Fitting an antibody to a sigma factor domain

A binder for this site had to cover greasy helical side chains while accommodating the charged residues and loops around them. The target was an RNA polymerase sigma factor 70 region 4 type 2 domain-containing protein from Eubacteriales, and the binder was an antibody Fv.

Target sequence: MIRNSAKVFADIELREVIYSALQQLKTEYQIILLKYYYQEKLIREIASEEGIPESTVKTKLKRGREKLKEILIKECVIDENEL

Starting design: VH: QVQLPESGPRLVKPSETLSLTCSVSGESVSRRYTYWTWIRQHPGKGLEWIGNIGSDGNTYYSPSLKTRLTISIDTSKNQFYLRLNSATAADTAVYYCARLRPVFDRGHLFYSAMGVWGQGTTVTVSS VL: DIVMTQSPLSLPVTPGEPASISCRSSQSLLNSNGRSYLDWYLQKPGQSPQLLIYLVSNRASGVPDRFSGSGSGTYFTLKISRVEAEDVGVYYCMQSFDFPATFGQGTKVEIK

Structure prediction before any mutation:
């Protein structure tokens, strides 16, 4: 029997908090990040579903993560220079 | 900068309680999404995770130590504590406190790691 | 408990040369989300451990890019592309996949 270590390493509570922060992003970033991180879709699948090139999905992921990081730092979920 | 100095008696007699303090400076011990952690390092051996206490007061203990172990937090002093009852020679180790907090990177959003450690304090259990 | 086994336990190196450390787990560390829950720590002489790499391949802040991690499931590798004198110390892998978290026995890296 394999126990999920998420409780010790805070995975479940982080998912809810980060989901709330995602809702502060522009819709284009919110959708891409939700599909990639919460629905665990491949970049190819996201590109097909959104009707955009894979390179655009990658760019939106990068930009979306940067914007999300700014929100999470502002809300004290993470530190600017964590680790 | 966050610092986590450990303190407590360096010598503990067998059967007595091993008690250590971690003093948190540079941030509140009540900071959200934070687990305050005790780790120990036995002489000539590797590292052993002892337990955590969350900023919300929830505790998680190593099963091998659970029956003897108490980790607690005092927000007014900005400290957290380790108590290990019925000490034996096997409890001789360097004890570290560490901070477990969310990390952020391109690969994963939902993980925490021990990025900040104390300097360590040596405890010897001997007659 | 998941047993973490490191190899080699002692690794003498020449500065400027590559080094490689392996870590094996007694059970798979691979979660259904496709990620393996394996971290690396370095304990330099006289210091406390410091986080080096988390989730197999992510360098912690301030860690030079000569350090890289790889692997999945039950077998993981830490590589140093060109060892420097400041890289000496004991390297530990740690799994966070299952309770309780456990460490490997350590690999002592030293200059020969």

All structures and outcomes here were computed, and none was confirmed by experiment. H: and L: mark the antibody's heavy and light chains, while unprefixed residues belong to the target. Numbering runs sequentially along each chain and follows no antibody scheme.

The first change was L:p.Ser61Phe, at a CDR-L2 serine that rested against Leu83, the target's terminal residue. Predicted binding strength grew, and this variant became the working design. The phenylalanine reached both Asn81 and Leu83, plausibly covering the tail better than a small, polar serine could. The pose also shifted, adding hydrogen bonds from H:Arg101 to the Cys76 backbone and from the H:Gly107 backbone to Tyr38, so the benefit may not have been purely local.

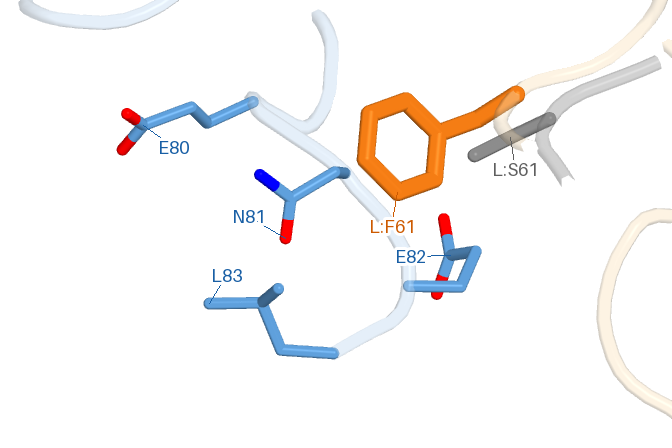
L:p.Ser61Phe beside Glu80, Asn81, Glu82 and Leu83, with the old side chain gray, the new one orange and target residues blue. Each close-up shows one of several predicted models, with close polar atoms joined by dashes; the text counts only contacts that most of the models share.

H:p.Leu109Met altered a CDR-H3 leucine nestled among the helical residues Leu14, Val17, Ile18 and Leu72. The prediction came out worse than for the working design. The variant could not be placed reliably on the target. Methionine is also hydrophobic, so leucine's compact, branched shape may have mattered.

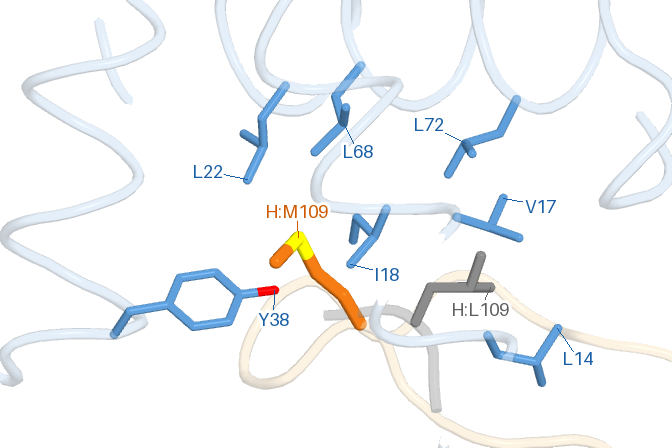
H:p.Leu109Met laid onto the earlier pose, near Leu14, Val17, Ile18 and Leu72.

H:p.Ser112Asp replaced a CDR-H3 serine that lay against Phe9 and shared a backbone hydrogen bond with it. This variant was expected to bind less tightly than the working design. Its pose was uncertain, but burying a negative charge beside a nonpolar ring could have been costly.

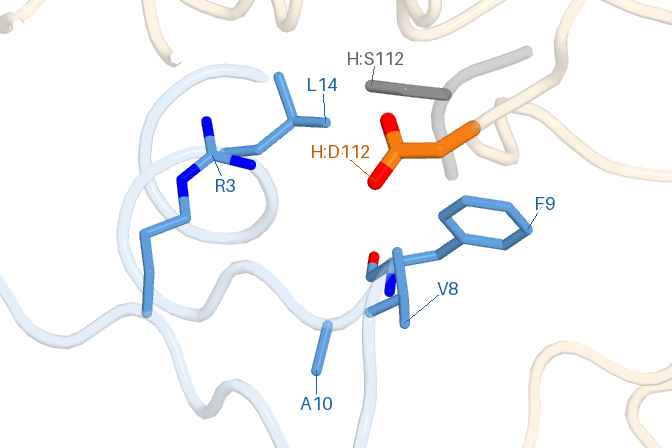
H:p.Ser112Asp with Val8, Phe9, Ala10 and Leu14.

H:p.Leu109Trp returned to the leucine that touched Leu14, Val17, Ile18 and Leu72. In the model, it left the antibody far worse at binding. No dependable pose emerged, perhaps because the double ring was too bulky for the space leucine had filled.

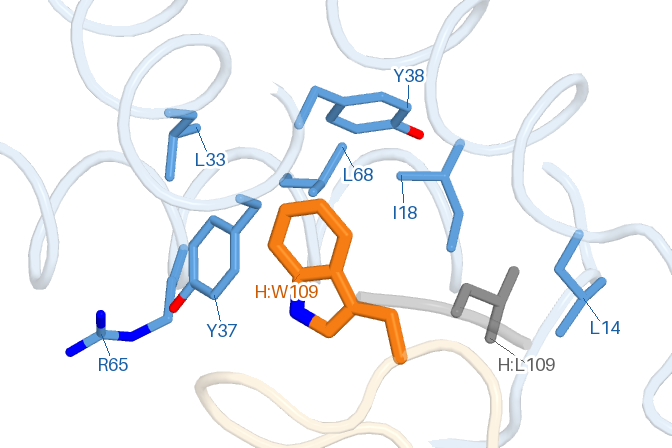
H:p.Leu109Trp with Leu14, Ile18, Tyr37, Tyr38 and Leu68.

One variant paired H:p.Arg31Lys, at a CDR-H1 salt bridge to Asp79, with H:p.Leu109Gln, in that same hydrophobic cluster. Relative to the working design, the pair was predicted to disfavor complex formation. In a shifted pose, lysine kept the salt bridge, while glutamine found no lasting contact. A polar amide in place of leucine seemed the likelier cause, though neither change was tested alone.

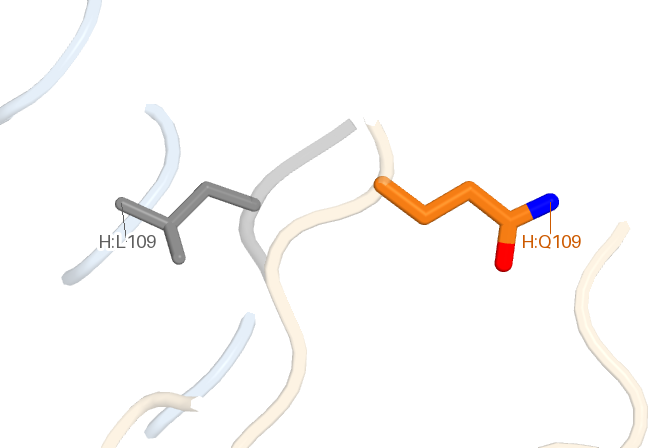
H:p.Leu109Gln, with the old binder laid onto the new pose and no target residue close enough to draw.

L:p.Phe97Tyr added a hydroxyl to a CDR-L3 ring that had no consistent partner on the target. Predicted binding strength held about steady, and phenylalanine stayed. Tyrosine only grazed Ala6, and contacts gained elsewhere, including a backbone hydrogen bond between L:Ser96 and Ala6, brought no clear advantage.

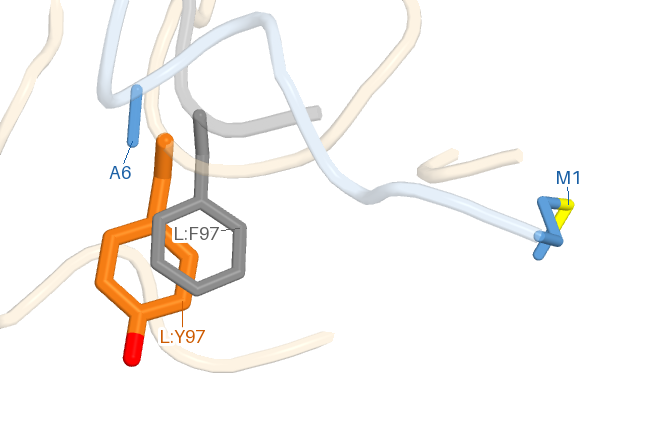
L:p.Phe97Tyr with Met1 and Ala6.

H:p.Gly107Met put a side chain on the CDR-H3 glycine whose backbone bonded to Tyr38. The computed result was roughly equivalent to the working design, which kept its glycine. Methionine brushed Tyr36 and Tyr37, and the pose moved, trading some contacts for others. The added bulk apparently found little to fill.

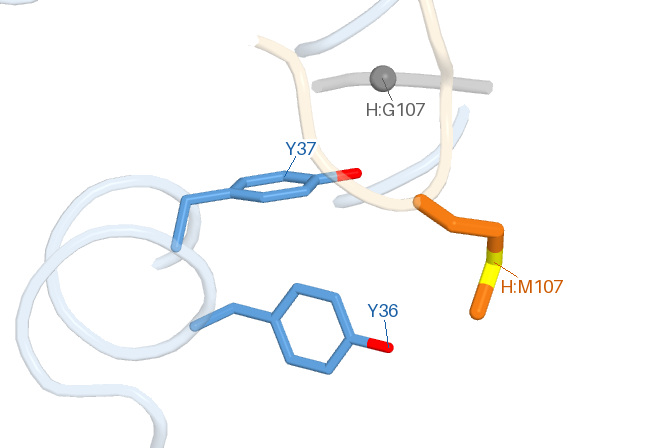
H:p.Gly107Met near Tyr36 and Tyr37, with the old binder laid onto the new pose.

H:p.Arg101Tyr exchanged a CDR-H3 arginine that formed a salt bridge with Asp79 and hydrogen bonds to the backbone of Cys76 and Val77. The variant was expected to hold the target less tightly than the working design. It gave no trustworthy pose. Tyrosine lacks arginine's positive charge and array of hydrogen bond donors, which probably suited this acidic loop.

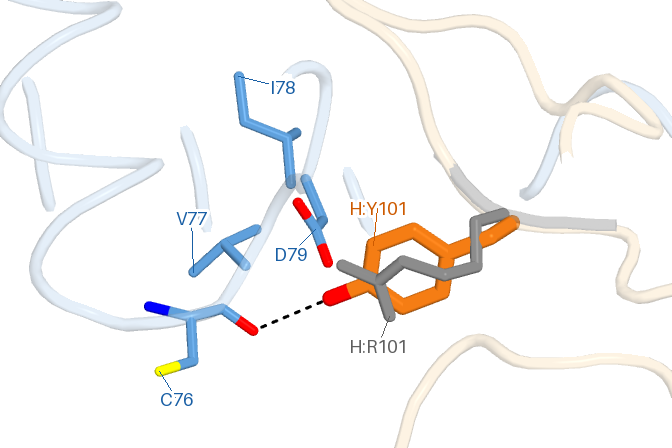
H:p.Arg101Tyr with Cys76, Val77, Ile78 and Asp79.

H:p.Phe110Trp enlarged a CDR-H3 residue that met Asp11 through a backbone-to-backbone hydrogen bond. In the model, binding appeared no better or worse, and the change was set aside. Tryptophan settled against Leu14, Arg15, Ile18 and Tyr38, but H:Gly107 lost its bond to Tyr38 and H:His108 lost its hold on Tyr37 and Tyr38. Gains and losses may have cancelled.

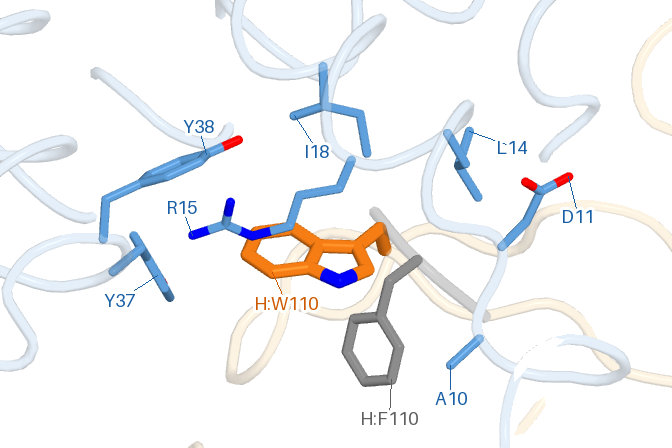
H:p.Phe110Trp with Asp11, Leu14, Arg15, Ile18 and Tyr38.

L:p.Phe99His swapped a CDR-L3 ring that only skimmed Ser5. Predicted complex formation seemed unaffected, so the working design stood. Histidine made the same glancing contact, suggesting that neither ring contributed much in this pose.

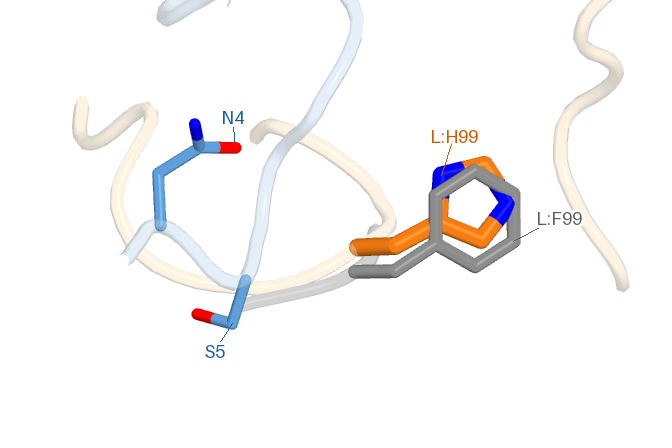
L:p.Phe99His with Asn4 and Ser5.

H:p.Phe110Ala removed the ring from the residue whose backbone bonded to Asp11. Modelled binding strength persisted, and the change was not adopted. Alanine lightly touched Ala10, and H:His108 slipped off Tyr38. With both larger and smaller residues tolerated, this side chain seemed to carry little of the interface.

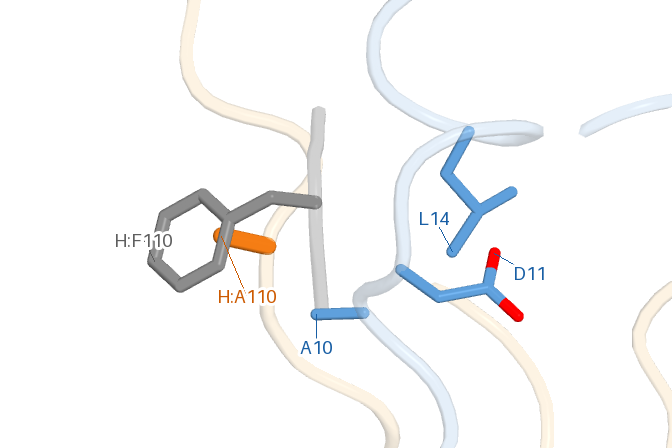
H:p.Phe110Ala with Ala10, Asp11 and Leu14.

Next door, H:p.Tyr111Trp replaced a tyrosine that leaned on Phe9. The prediction was far better, and the variant became the working design. Tryptophan spread across Phe9, Ala10, Asp11 and Leu14 and hydrogen bonded to the Ala10 backbone. Its broad ring system, which carries an NH donor, probably suited a spot offering both nonpolar surface and an accessible backbone. Nearby, H:Phe104 gained Ile18 and H:Leu109 gained Val77, although H:Arg99 lost its salt bridge to Glu82.

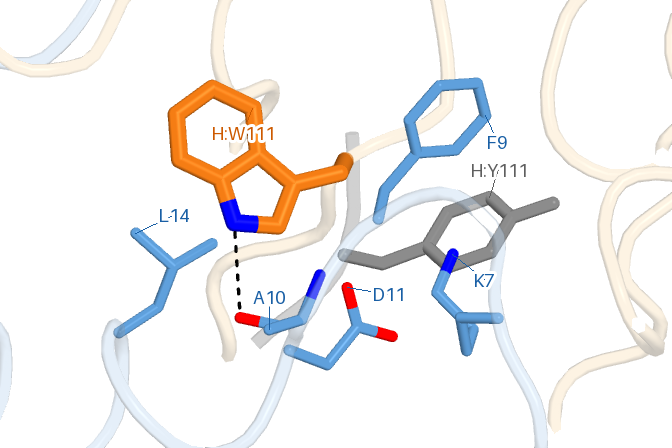
H:p.Tyr111Trp with Phe9, Ala10, Asp11 and Leu14.

H:p.Pro102Ala came together with L:p.Tyr37His. The CDR-H3 proline had pressed against Leu14, while the CDR-L1 tyrosine had just reached Lys7 and Asp11. This variant was expected to bind less tightly than the working design. Alanine made only faint contact with Leu14, Val77 and Ile78, as did histidine with Lys7. Losing proline's packing and rigidity was a plausible cause, but the two effects could not be separated.

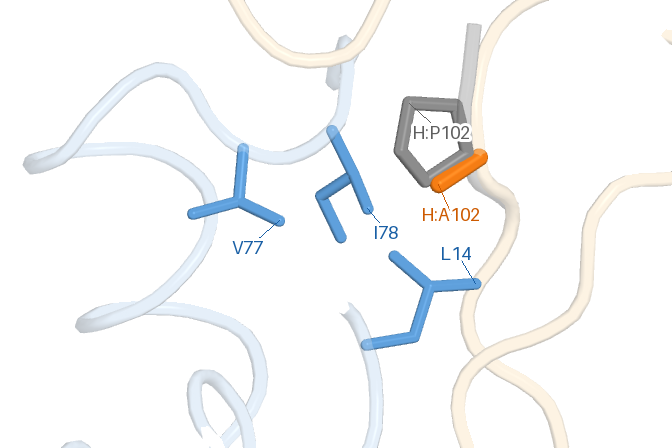
H:p.Pro102Ala with Leu14, Val77 and Ile78.

H:p.His108Ser shortened a CDR-H3 residue lying against the target's Tyr37 and Tyr38. In the model, it left the antibody worse at binding. Serine hydrogen bonded to Tyr38, but the ring packing was gone, and H:Leu100 and H:Trp111 lost touch with Phe9. A hydroxyl apparently could not stand in for a flat ring against these tyrosines.

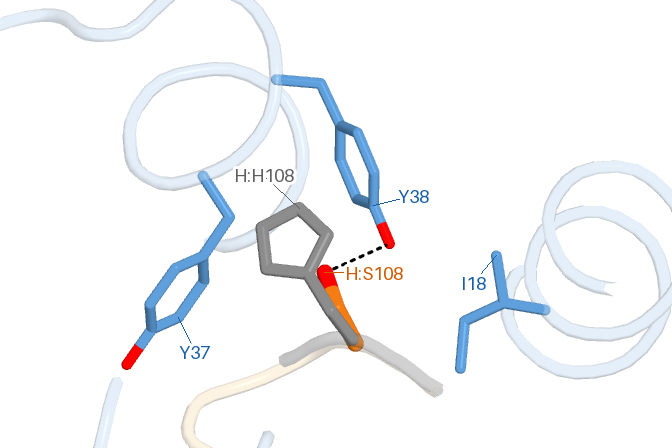
H:p.His108Ser with Ile18, Tyr37 and Tyr38.

H:p.Arg106Gly was combined with L:p.Ala101Tyr. The CDR-H3 arginine had rested on the target's Tyr37, and the CDR-L3 alanine had grazed Val8. The pair was predicted to favor complex formation, and both changes entered the working design. Glycine scarcely met Tyr37, while the new tyrosine lay against Lys7. Hydrogen bonds also appeared between H:His108 and Tyr38 and between the L:Phe97 backbone and Arg3. Added light chain packing or less positive charge near Arg65 might have helped, but no variant isolated either.

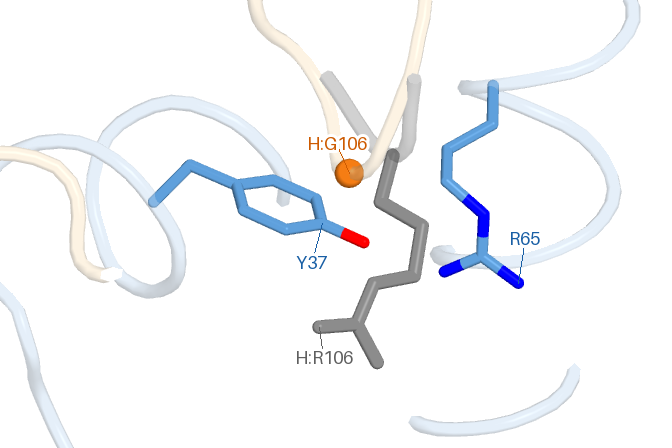
H:p.Arg106Gly with Tyr37 and Arg65.

That variant was the best overall, carrying L:p.Ser61Phe, H:p.Tyr111Trp, H:p.Arg106Gly and L:p.Ala101Tyr. Its predicted binding was far better than the starting design's, and its interface was modelled with confidence.

Final design: VH: QVQLPESGPRLVKPSETLSLTCSVSGESVSRRYTYWTWIRQHPGKGLEWIGNIGSDGNTYYSPSLKTRLTISIDTSKNQFYLRLNSATAADTAVYYCARLRPVFDGGHLFWSAMGVWGQGTTVTVSS VL: DIVMTQSPLSLPVTPGEPASISCRSSQSLLNSNGRSYLDWYLQKPGQSPQLLIYLVSNRAFGVPDRFSGSGSGTYFTLKISRVEAEDVGVYYCMQSFDFPYTFGQGTKVEIK

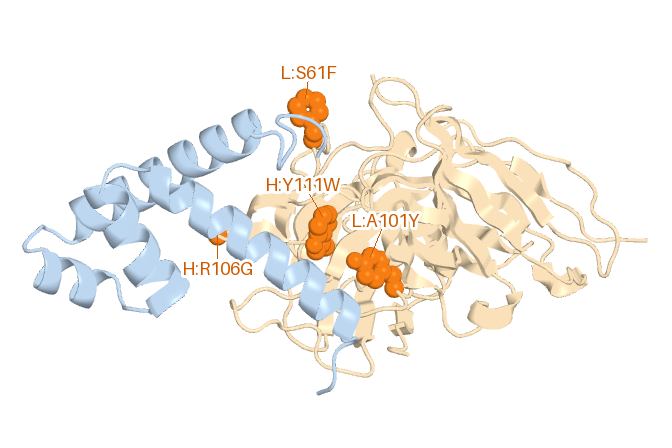
The final complex, with the target pale blue, the binder pale orange and side chains that differ from the start as orange spheres.

The predictions favored a hydrophobic CDR-H3 center with polar anchors around it. That meant leucine at H:109 against Leu14, Val17, Ile18 and Leu72, tryptophan at H:111 against Ala10 and Leu14, and a histidine ring at H:108 beside Tyr37 and Tyr38. H:Phe104, never varied, covered Leu68 and Leu72. The acidic tail was best met by arginine at H:101, with further salt bridges from H:Arg31 and H:Arg99 and phenylalanine at L:61 over Leu83. Glycine at H:106 and tyrosine at L:101 were favored as a pair.

The changes tried at H:107, H:110, L:97 and L:99 made little predicted difference. The models argued against a more flexible or bulkier residue at H:109, an acid at H:112, tyrosine at H:101 and serine at H:108. On the weaker evidence of paired changes, they also discouraged a polar residue at H:109 and the loss of proline at H:102.